# Reshaping a minibinder for methylmalonyl-CoA mutase

Our target is methylmalonyl-CoA mutase from Thermodesulfobacteriota.

Target sequence: MGEKKIRILLTIARFDGHDRGVRQLARKLRDFGMEVIFTRFVLPRDVVTSAIQEDVDVVGISFSVGGHKSITSETIKGLRESKRGDILVIVGGVVPDDDVPELIRMGVGKTFGPGSSAADITQYIKDHVASVRE

Starting binder: MIEELKKILEKMKYRAIFKLNKETGKFSLIYWDEKGEWKVLKVKLPAEEVFKFLKEQGFIPYPEKGYTNYYPKNFNQ

Modelled complex:
């Protein structure tokens, strides 16, 4: 009788010390009923491997020290090459507004700046994942 | 609904994925629209009709444990 939960991989660079926000988000998303897997990555391939191994519905990548264009591009490319382009990718944290259009063109569903609420993020995810639609 | 799917694919075929949920037997269409935005559409057709449509459109199945993703031949090239 269990209802399948949305499973999200939340990830941040291994040595990025600005992780308080994403850890708080993980807790809040769990409170909203999601399964949250929190990881740290060294290379974009680590994100892809984790997403596939964990069979997630969503990947959320938190940025605060740059690299958002290259890391996100490689992550999306890797998911598509593995025939998992059905996984929704969202990007959060400090992302310059000027870079948002390029991220969307890469295939990012939405970006969420530092002030975004967990409720808004949850609603967006519920509306845009394919595997849990009723 | 077939006509709606055809209209989307006229412009977005190489940026569209159909996903079969094996537990429900239902399809979703994932595509990136003209602005690049991620969109999901519930496919409200009998599964047999969708299988026929996907075969006619040249989508390739990639089956997994709980779902099958159907990709166009030249996805996002």
């Amino acid at each position: 009788m269990g209802e399948k939960k949305i499973r999200i991989l939340l990830t941040i660079a291994r040595f990025d010390g600005h992780d308080r926000g994403v850890r708080q988000l993980a807790r809040k998303l769990r409170d909203f009923g999601m399964e949250v897997i929190f990881t740290r990555f060294v290379l974009p391939r680590d994100v892809v491997t984790s997403a596939i191994q964990e069979d997630v519905d969503v990947v959320g990548i938190s940025f605060s020290v740059g690299g958002h264009k290259s890391i996100t591009s490689e992550t999306i490319k890797g998911l598509r090459e593995s025939k998992r382009g059905d996984i929704l990718v969202i990007v959060g944290g400090v992302v310059p507004d000027d870079d948002v259009p390029e991220l969307i063109r890469m295939g990012v569903g939405k970006t969420f700046g530092p002030g975004s609420s967990a409720a808004d993020i949850t609603q967006y995810i519920k509306d845009h994942v394919a595997s849990v639609r009723e | 609904m077939i006509e709606e799917l055809k209209k989307i694919l006229e412009k977005m075929k190489y940026r569209a994925i159909f996903k079969l949920n094996k537990e429900t037997g239902k399809f979703s269409l994932i595509y990136w629209d003209e602005k690049g935005e991620w969109k999901v559409l519930k496919v409200k057709l009998p599964a047999e009709e969708v299988f026929k449509f996907l075969k006619e459109q040249g989508f390739i199945p990639y089956p997994e444990k709980g779902y099958t993703n159907y990709y166009p031949k030249n996805f996002n090239q």

Every structure and binding outcome here is predicted by computation, not measured.

## The strands facing target Asp86 and Ala130

We begin with W38R+Y67F. The binder's Trp38 lies against target Asp86, Ile87, Leu88, Gly109 and His128, hydrogen bonding to the His128 backbone, while binder Tyr67 hydrogen bonds to target Arg84. This mutant is predicted to bind better, so we keep both replacements.

Arg38 now bonds to the backbones of both target Asp86 and His128, and rests on Leu88. Phe67 stays against target Arg84 without the hydrogen bond. Arginine's branched tip may help by bridging two target segments, though we cannot separate the replacements.

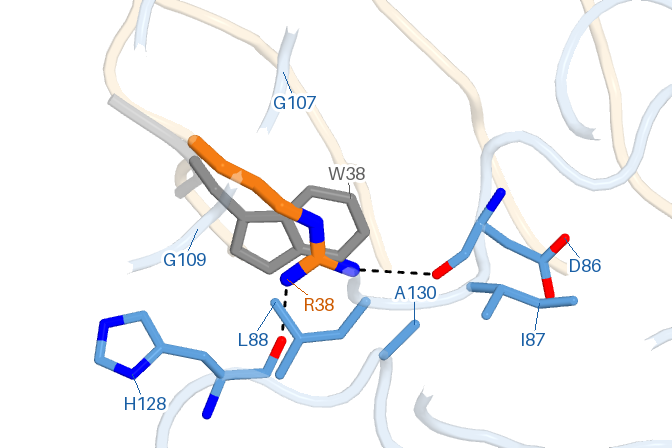
W38R, with the old side chain gray, the new one orange, and target residues including Asp86, Leu88 and His128 blue. Throughout, dashed lines are the polar contacts of just the one model drawn; the description keeps to bonds found in a majority of the models.

Next comes S28E+K35F. Binder Ser28 sits against target Ala130, and Lys35, in a binder loop, grazes target Ile104 and Arg105. Per the model, affinity probably falls far below that of the best design so far. No reliable bound structure emerges, so we can only suspect that glutamate is too large or too charged to sit beside Ala130.

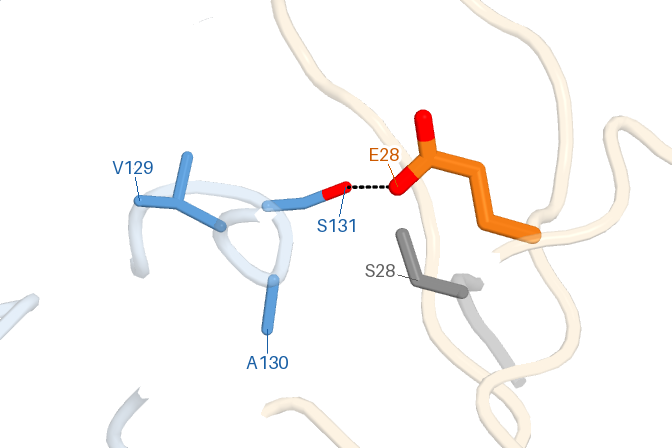
S28E beside target Val129, Ala130 and Ser131.

Now consider W32E+Y71D. Binder Trp32 brushes target Arg80, Gly85 and Gly107; binder Tyr71 leans on target Lys83 and bonds to the backbones of Arg84 and Gly85. This mutant is expected to underperform the best design so far by a wide margin. Its placement is uncertain, but aspartate is plausibly too short to replace tyrosine's bonds.

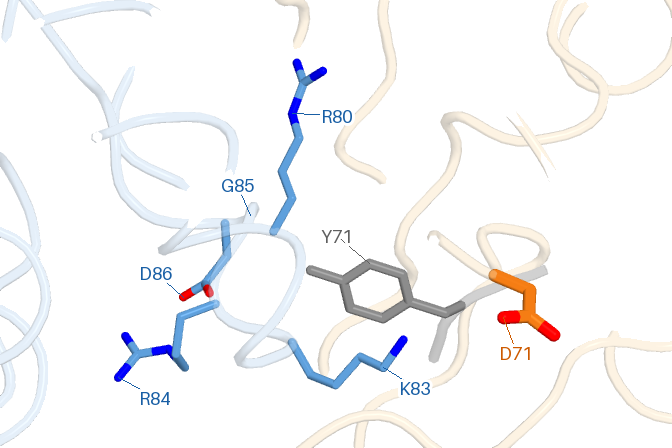
Y71D, laid onto the earlier design's pose, near target Lys83, Arg84 and Gly85.

## The rim and the positions beyond it

In S28A+K42R+N76D, the outgoing Ser28 contacts target Ala130, while binder Lys42 and Asn76 only just reach target Glu134 and Arg80, respectively. With these replacements, the modelled binder appears to outbind the best design so far, and all three carry forward.

Arg42 forms a salt bridge with target Glu134, and Asp76 another with target Arg80. Ala28 lightly touches target Ala130 and Val132. Charge pairing is a plausible explanation, but no replacement is tested alone.

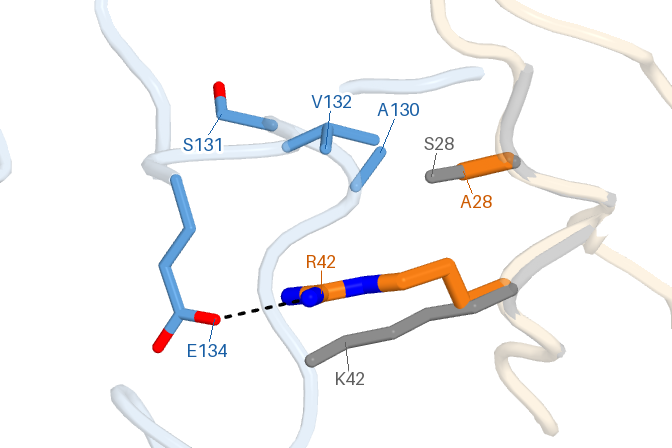
K42R and S28A near target Ala130, Val132 and Glu134.

K26I+W32Y changes the binder's second strand, where Lys26 meets target Val132 and Trp32 skims target Arg80, Gly85 and Gly107. The prediction is that it binds worse. Ile26 keeps the Val132 contact and Tyr32 settles against Gly107, but binder Asn21 loses its hydrogen bond to the target's Val132 backbone, which may account for the decline.

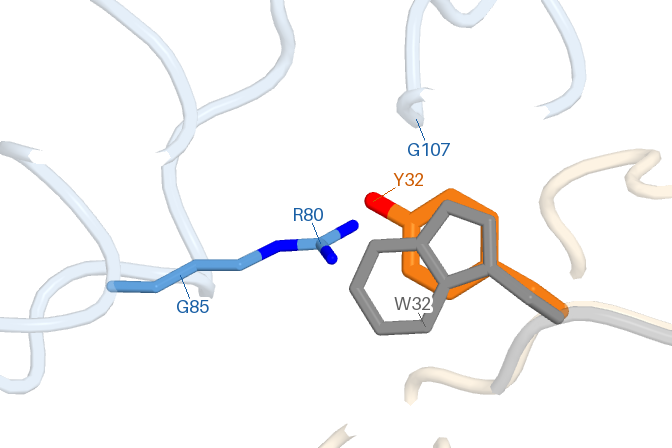
W32Y near target Arg80, Gly85 and Gly107.

G25R+F53L alters the binder's second strand and second helix, at positions with no lasting target contact. Per the model, it probably boosts affinity, and it becomes the best design so far. Neither new residue steadily touches the target either, so the contacts leave this gain unexplained.

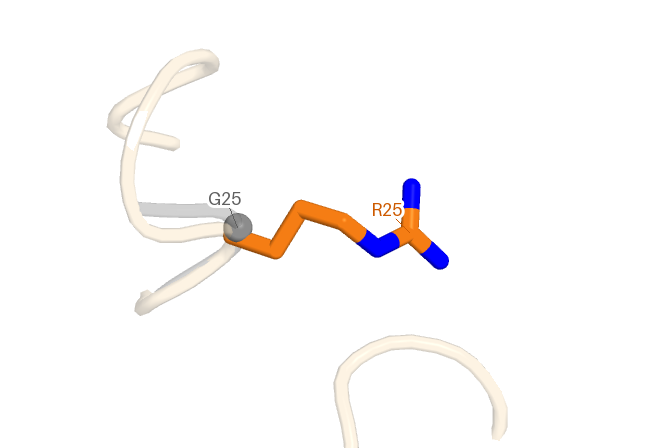
G25R, with no target residue close enough to draw.

What about M12F+D76N? Met12, in the binder's first helix, has no steady target partner, while Asp76 holds the salt bridge to target Arg80. The mutant is predicted to match the best design so far, which we retain. Neither new residue keeps a target contact, suggesting that this salt bridge is dispensable.

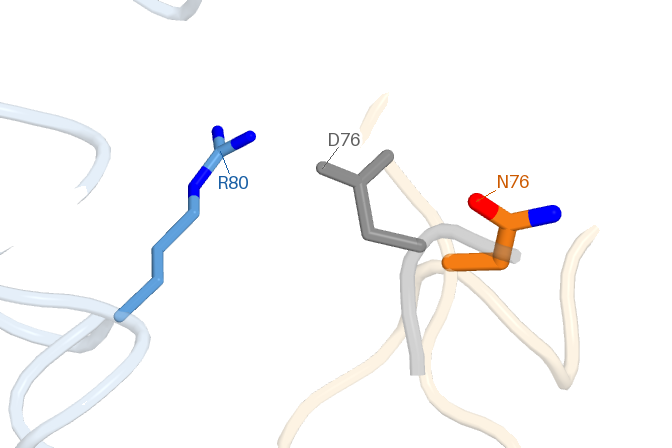
D76N with target Arg80.

## The sheet against the target's loops

K19R+R38A+R42N changes three binder residues. Lys19 forms a salt bridge with target Asp86, close to the like charge of Arg84. Arg38 bridges target Asp86 and His128, and Arg42, in the current structure, bonds to the target's Val129 backbone. With these replacements, predicted binding drops far below the best design so far. There is no trustworthy structure to inspect; losing the Arg38 bridge is one possible cause.

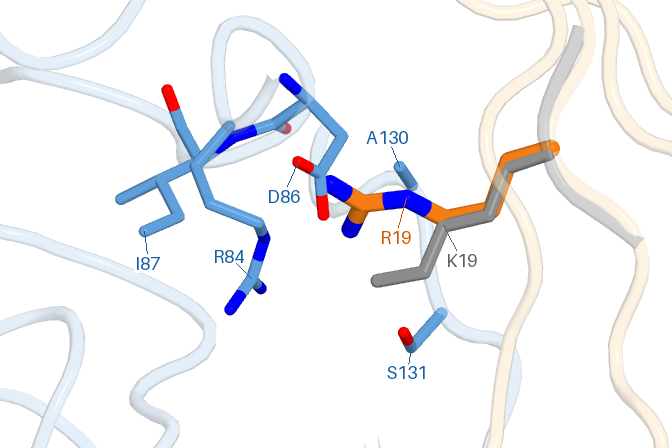
K19R, laid onto the earlier design's pose, near target Arg84 and Asp86.

We turn to L20Y+N69S. Binder Leu20 makes no steady target contact, whereas Asn69 hydrogen bonds to target Asp86 and the Lys83 backbone. This mutant is computed to bind about equally well, and we set it aside.

Tyr20 still has no target partner, and the shorter Ser69 only grazes Lys83 and Asp86. New backbone bonds, from binder Arg42 to target Lys126 and binder Tyr71 to target Lys83, may compensate.

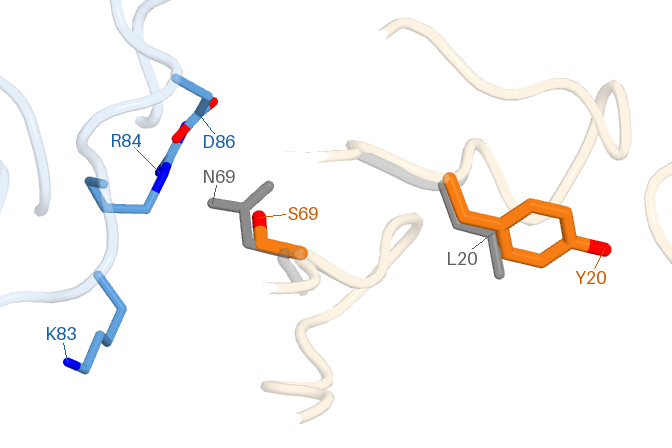
N69S and L20Y, with target Lys83, Arg84 and Asp86.

R38K+F67Y replaces the arginine spanning target Asp86 and His128 and the phenylalanine resting on target Arg84. Per the model, it probably lowers affinity sharply.

Lys38 still touches target Leu88 but makes neither backbone bond. Tyr67 regains its bond to target Arg84, and binder Lys26 gains one to the target's Glu134 backbone. Positive charge alone therefore seems insufficient at position 38: lysine lacks arginine's broad spread of hydrogen bond donors. The returning tyrosine may share the blame.

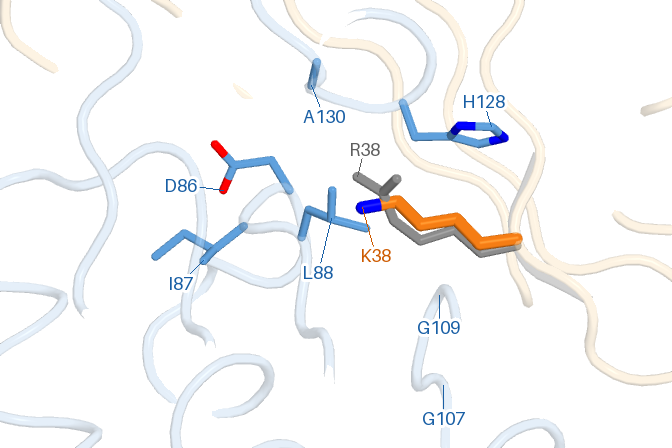
R38K among target Asp86, Leu88 and His128.

In R15F+A28L, the outgoing loop residue Arg15 sits near the like charge of target Arg80, and Ala28 just brushes target Ala130. This mutant is predicted to fall well short of the best design so far.

Phe15 lies against target Arg80, and Leu28 against target Ala130, Ser131 and Val132. Other contacts appear, including a bond from binder Lys19 to the Ala130 backbone. Yet binder Val40 leaves target His128, and binder Asp76 loses its salt bridge. Perhaps bulk at position 28 shifts the sheet, which would also fit the glutamate mutant.

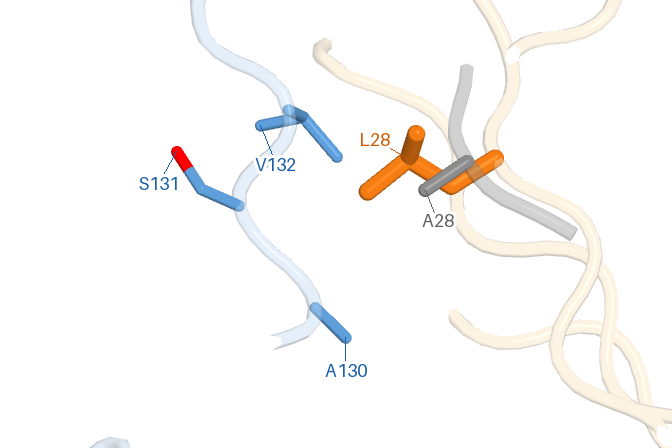
A28L beside target Ala130, Ser131 and Val132.

Next is E37Y+Y62F. Binder Glu37 skims target Ile104, and binder Tyr62 lies along target Lys83. With both replaced, the modelled binder appears to match the best design so far, so neither carries forward. Tyr37 makes fuller contact with Ile104 without evident benefit. Phe62 keeps the Lys83 contact, suggesting that the ring suffices without its hydroxyl.

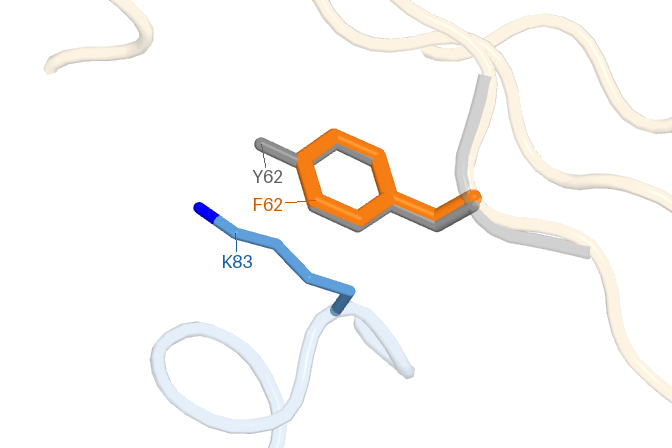
Y62F with target Lys83.

R38V+D76Y exchanges the arginine bonded to target Asp86 and His128 and the aspartate paired with target Arg80. It is expected to bind far worse. Val38 only grazes target Leu88, Gly109, Tyr124 and His128, and Tyr76 scarcely reaches target Arg80 and Arg105. Since losing the salt bridge is tolerated in the Asn76 mutant, the short, nonpolar valine is the likelier cause.

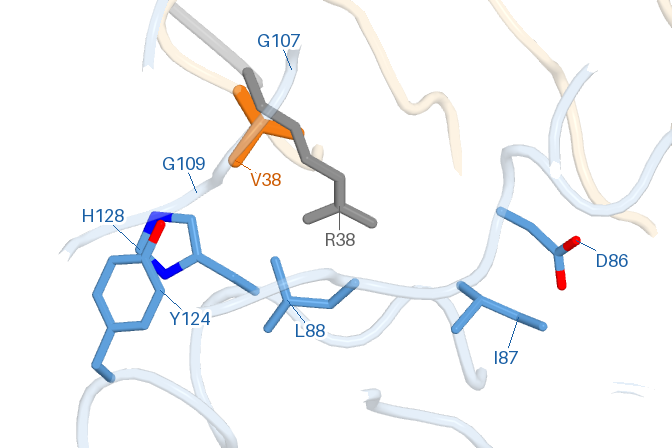
R38V near target Asp86, Leu88, Tyr124 and His128.

In K19F+E37D, we replace the lysine paired with target Asp86 and the glutamate brushing target Ile104. Per the model, affinity probably stays about the same, and the best design so far stands.

Phe19 rests on target Asp86, Ala130 and Ser131, while Asp37 still skims Ile104. Binder Asn21 gains a bond to target Ser131, and binder Arg42 one to the target's Asp127 backbone. These contacts, with less repulsion from target Arg84, may offset the lost salt bridge.

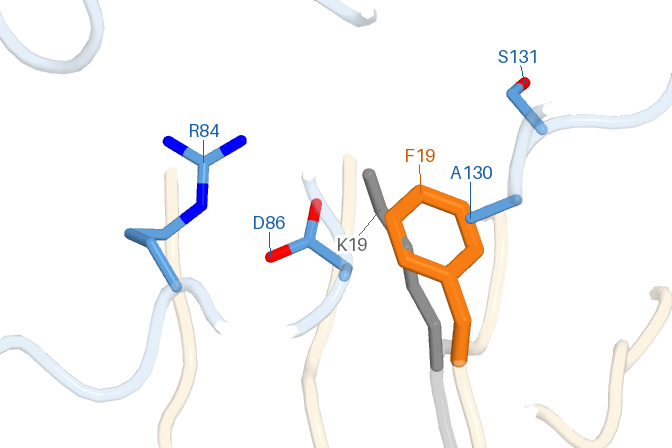
K19F near target Arg84, Asp86, Ala130 and Ser131.

E37A+R38A changes neighbors on the binder's third strand, one grazing target Ile104, the other bridging target Asp86 and His128. The mutant is predicted to underperform the best design so far severely. Ala37 keeps its faint contact, but Ala38 loses both bonds and merely brushes target Gly109 and His128. Because position 37 tolerates other replacements, the missing arginine is our main suspect.

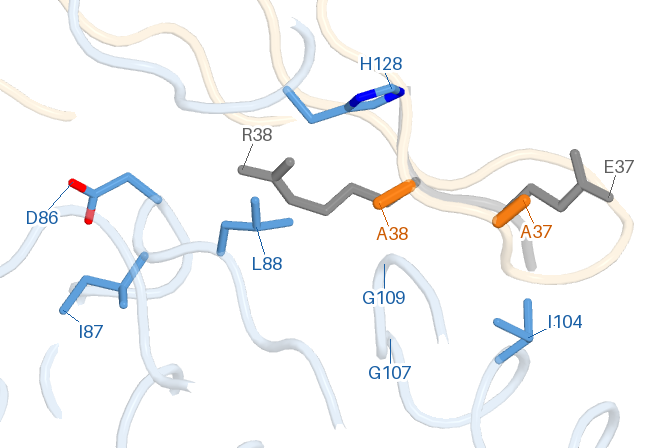
R38A and E37A near target Asp86, Ile104, Gly109 and His128.

Now take I30P+Y62R. Binder Ile30 sits against target Asp86 and Ala130, and binder Tyr62 against target Lys83. With these in place, modelled binding appears weaker than in the best design so far.

Pro30 retains only Ala130, and Arg62 brings a positive charge against Lys83. Proline's poor fit in strands, charge repulsion, or both may outweigh the new bonds from binder Arg42 to the target's Lys126 and Ser131 backbones.

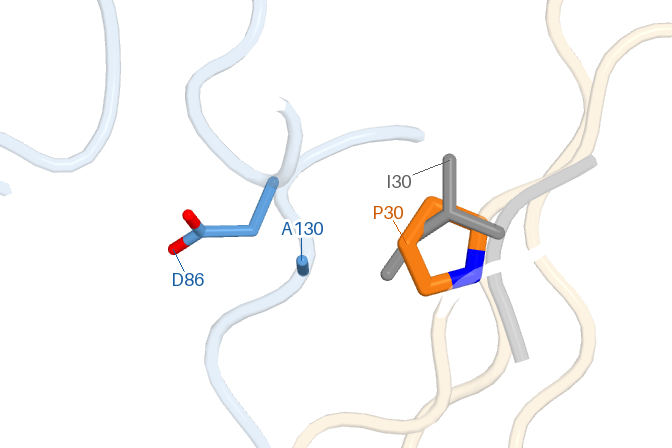
I30P beside target Asp86 and Ala130.

## The whole interface

The best design overall carries G25R+S28A+W38R+K42R+F53L+Y67F+N76D. It is predicted to bind far better than the start, with a confidently modelled interface.

Final binder: MIEELKKILEKMKYRAIFKLNKETRKFALIYWDEKGERKVLRVKLPAEEVFKLLKEQGFIPYPEKGFTNYYPKNFDQ

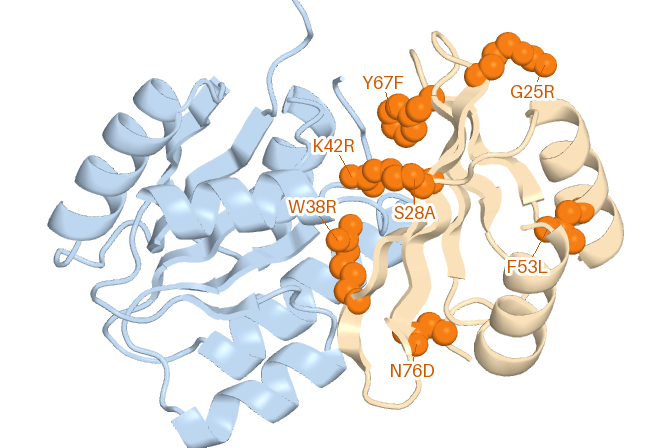
The final complex, with the target pale blue, the binder pale orange, and side chains that differ from the start as orange spheres.

So what does this target want? The predictions most consistently favor arginine at binder position 38, bridging the backbones of target Asp86 and His128. Mutants with lysine, valine or alanine there all fare far worse, though each carries other replacements.

Along the target loop from Lys83 to Asp86, they favor a binder with aromatic rings at 62 and 67, a hydrogen bonding tyrosine at 71 and isoleucine at 30. A small residue at 28 appears to suit target Ala130. Binder positions 19, 37 and 69 look more forgiving, as does the charge at 76, and Arg25 with Leu53 is favored for reasons we cannot see.

With the caution that these changes come in pairs, the predictions argue against bulk at binder position 28, proline at 30, replacing Trp32, positive charge at 62 and aspartate at 71.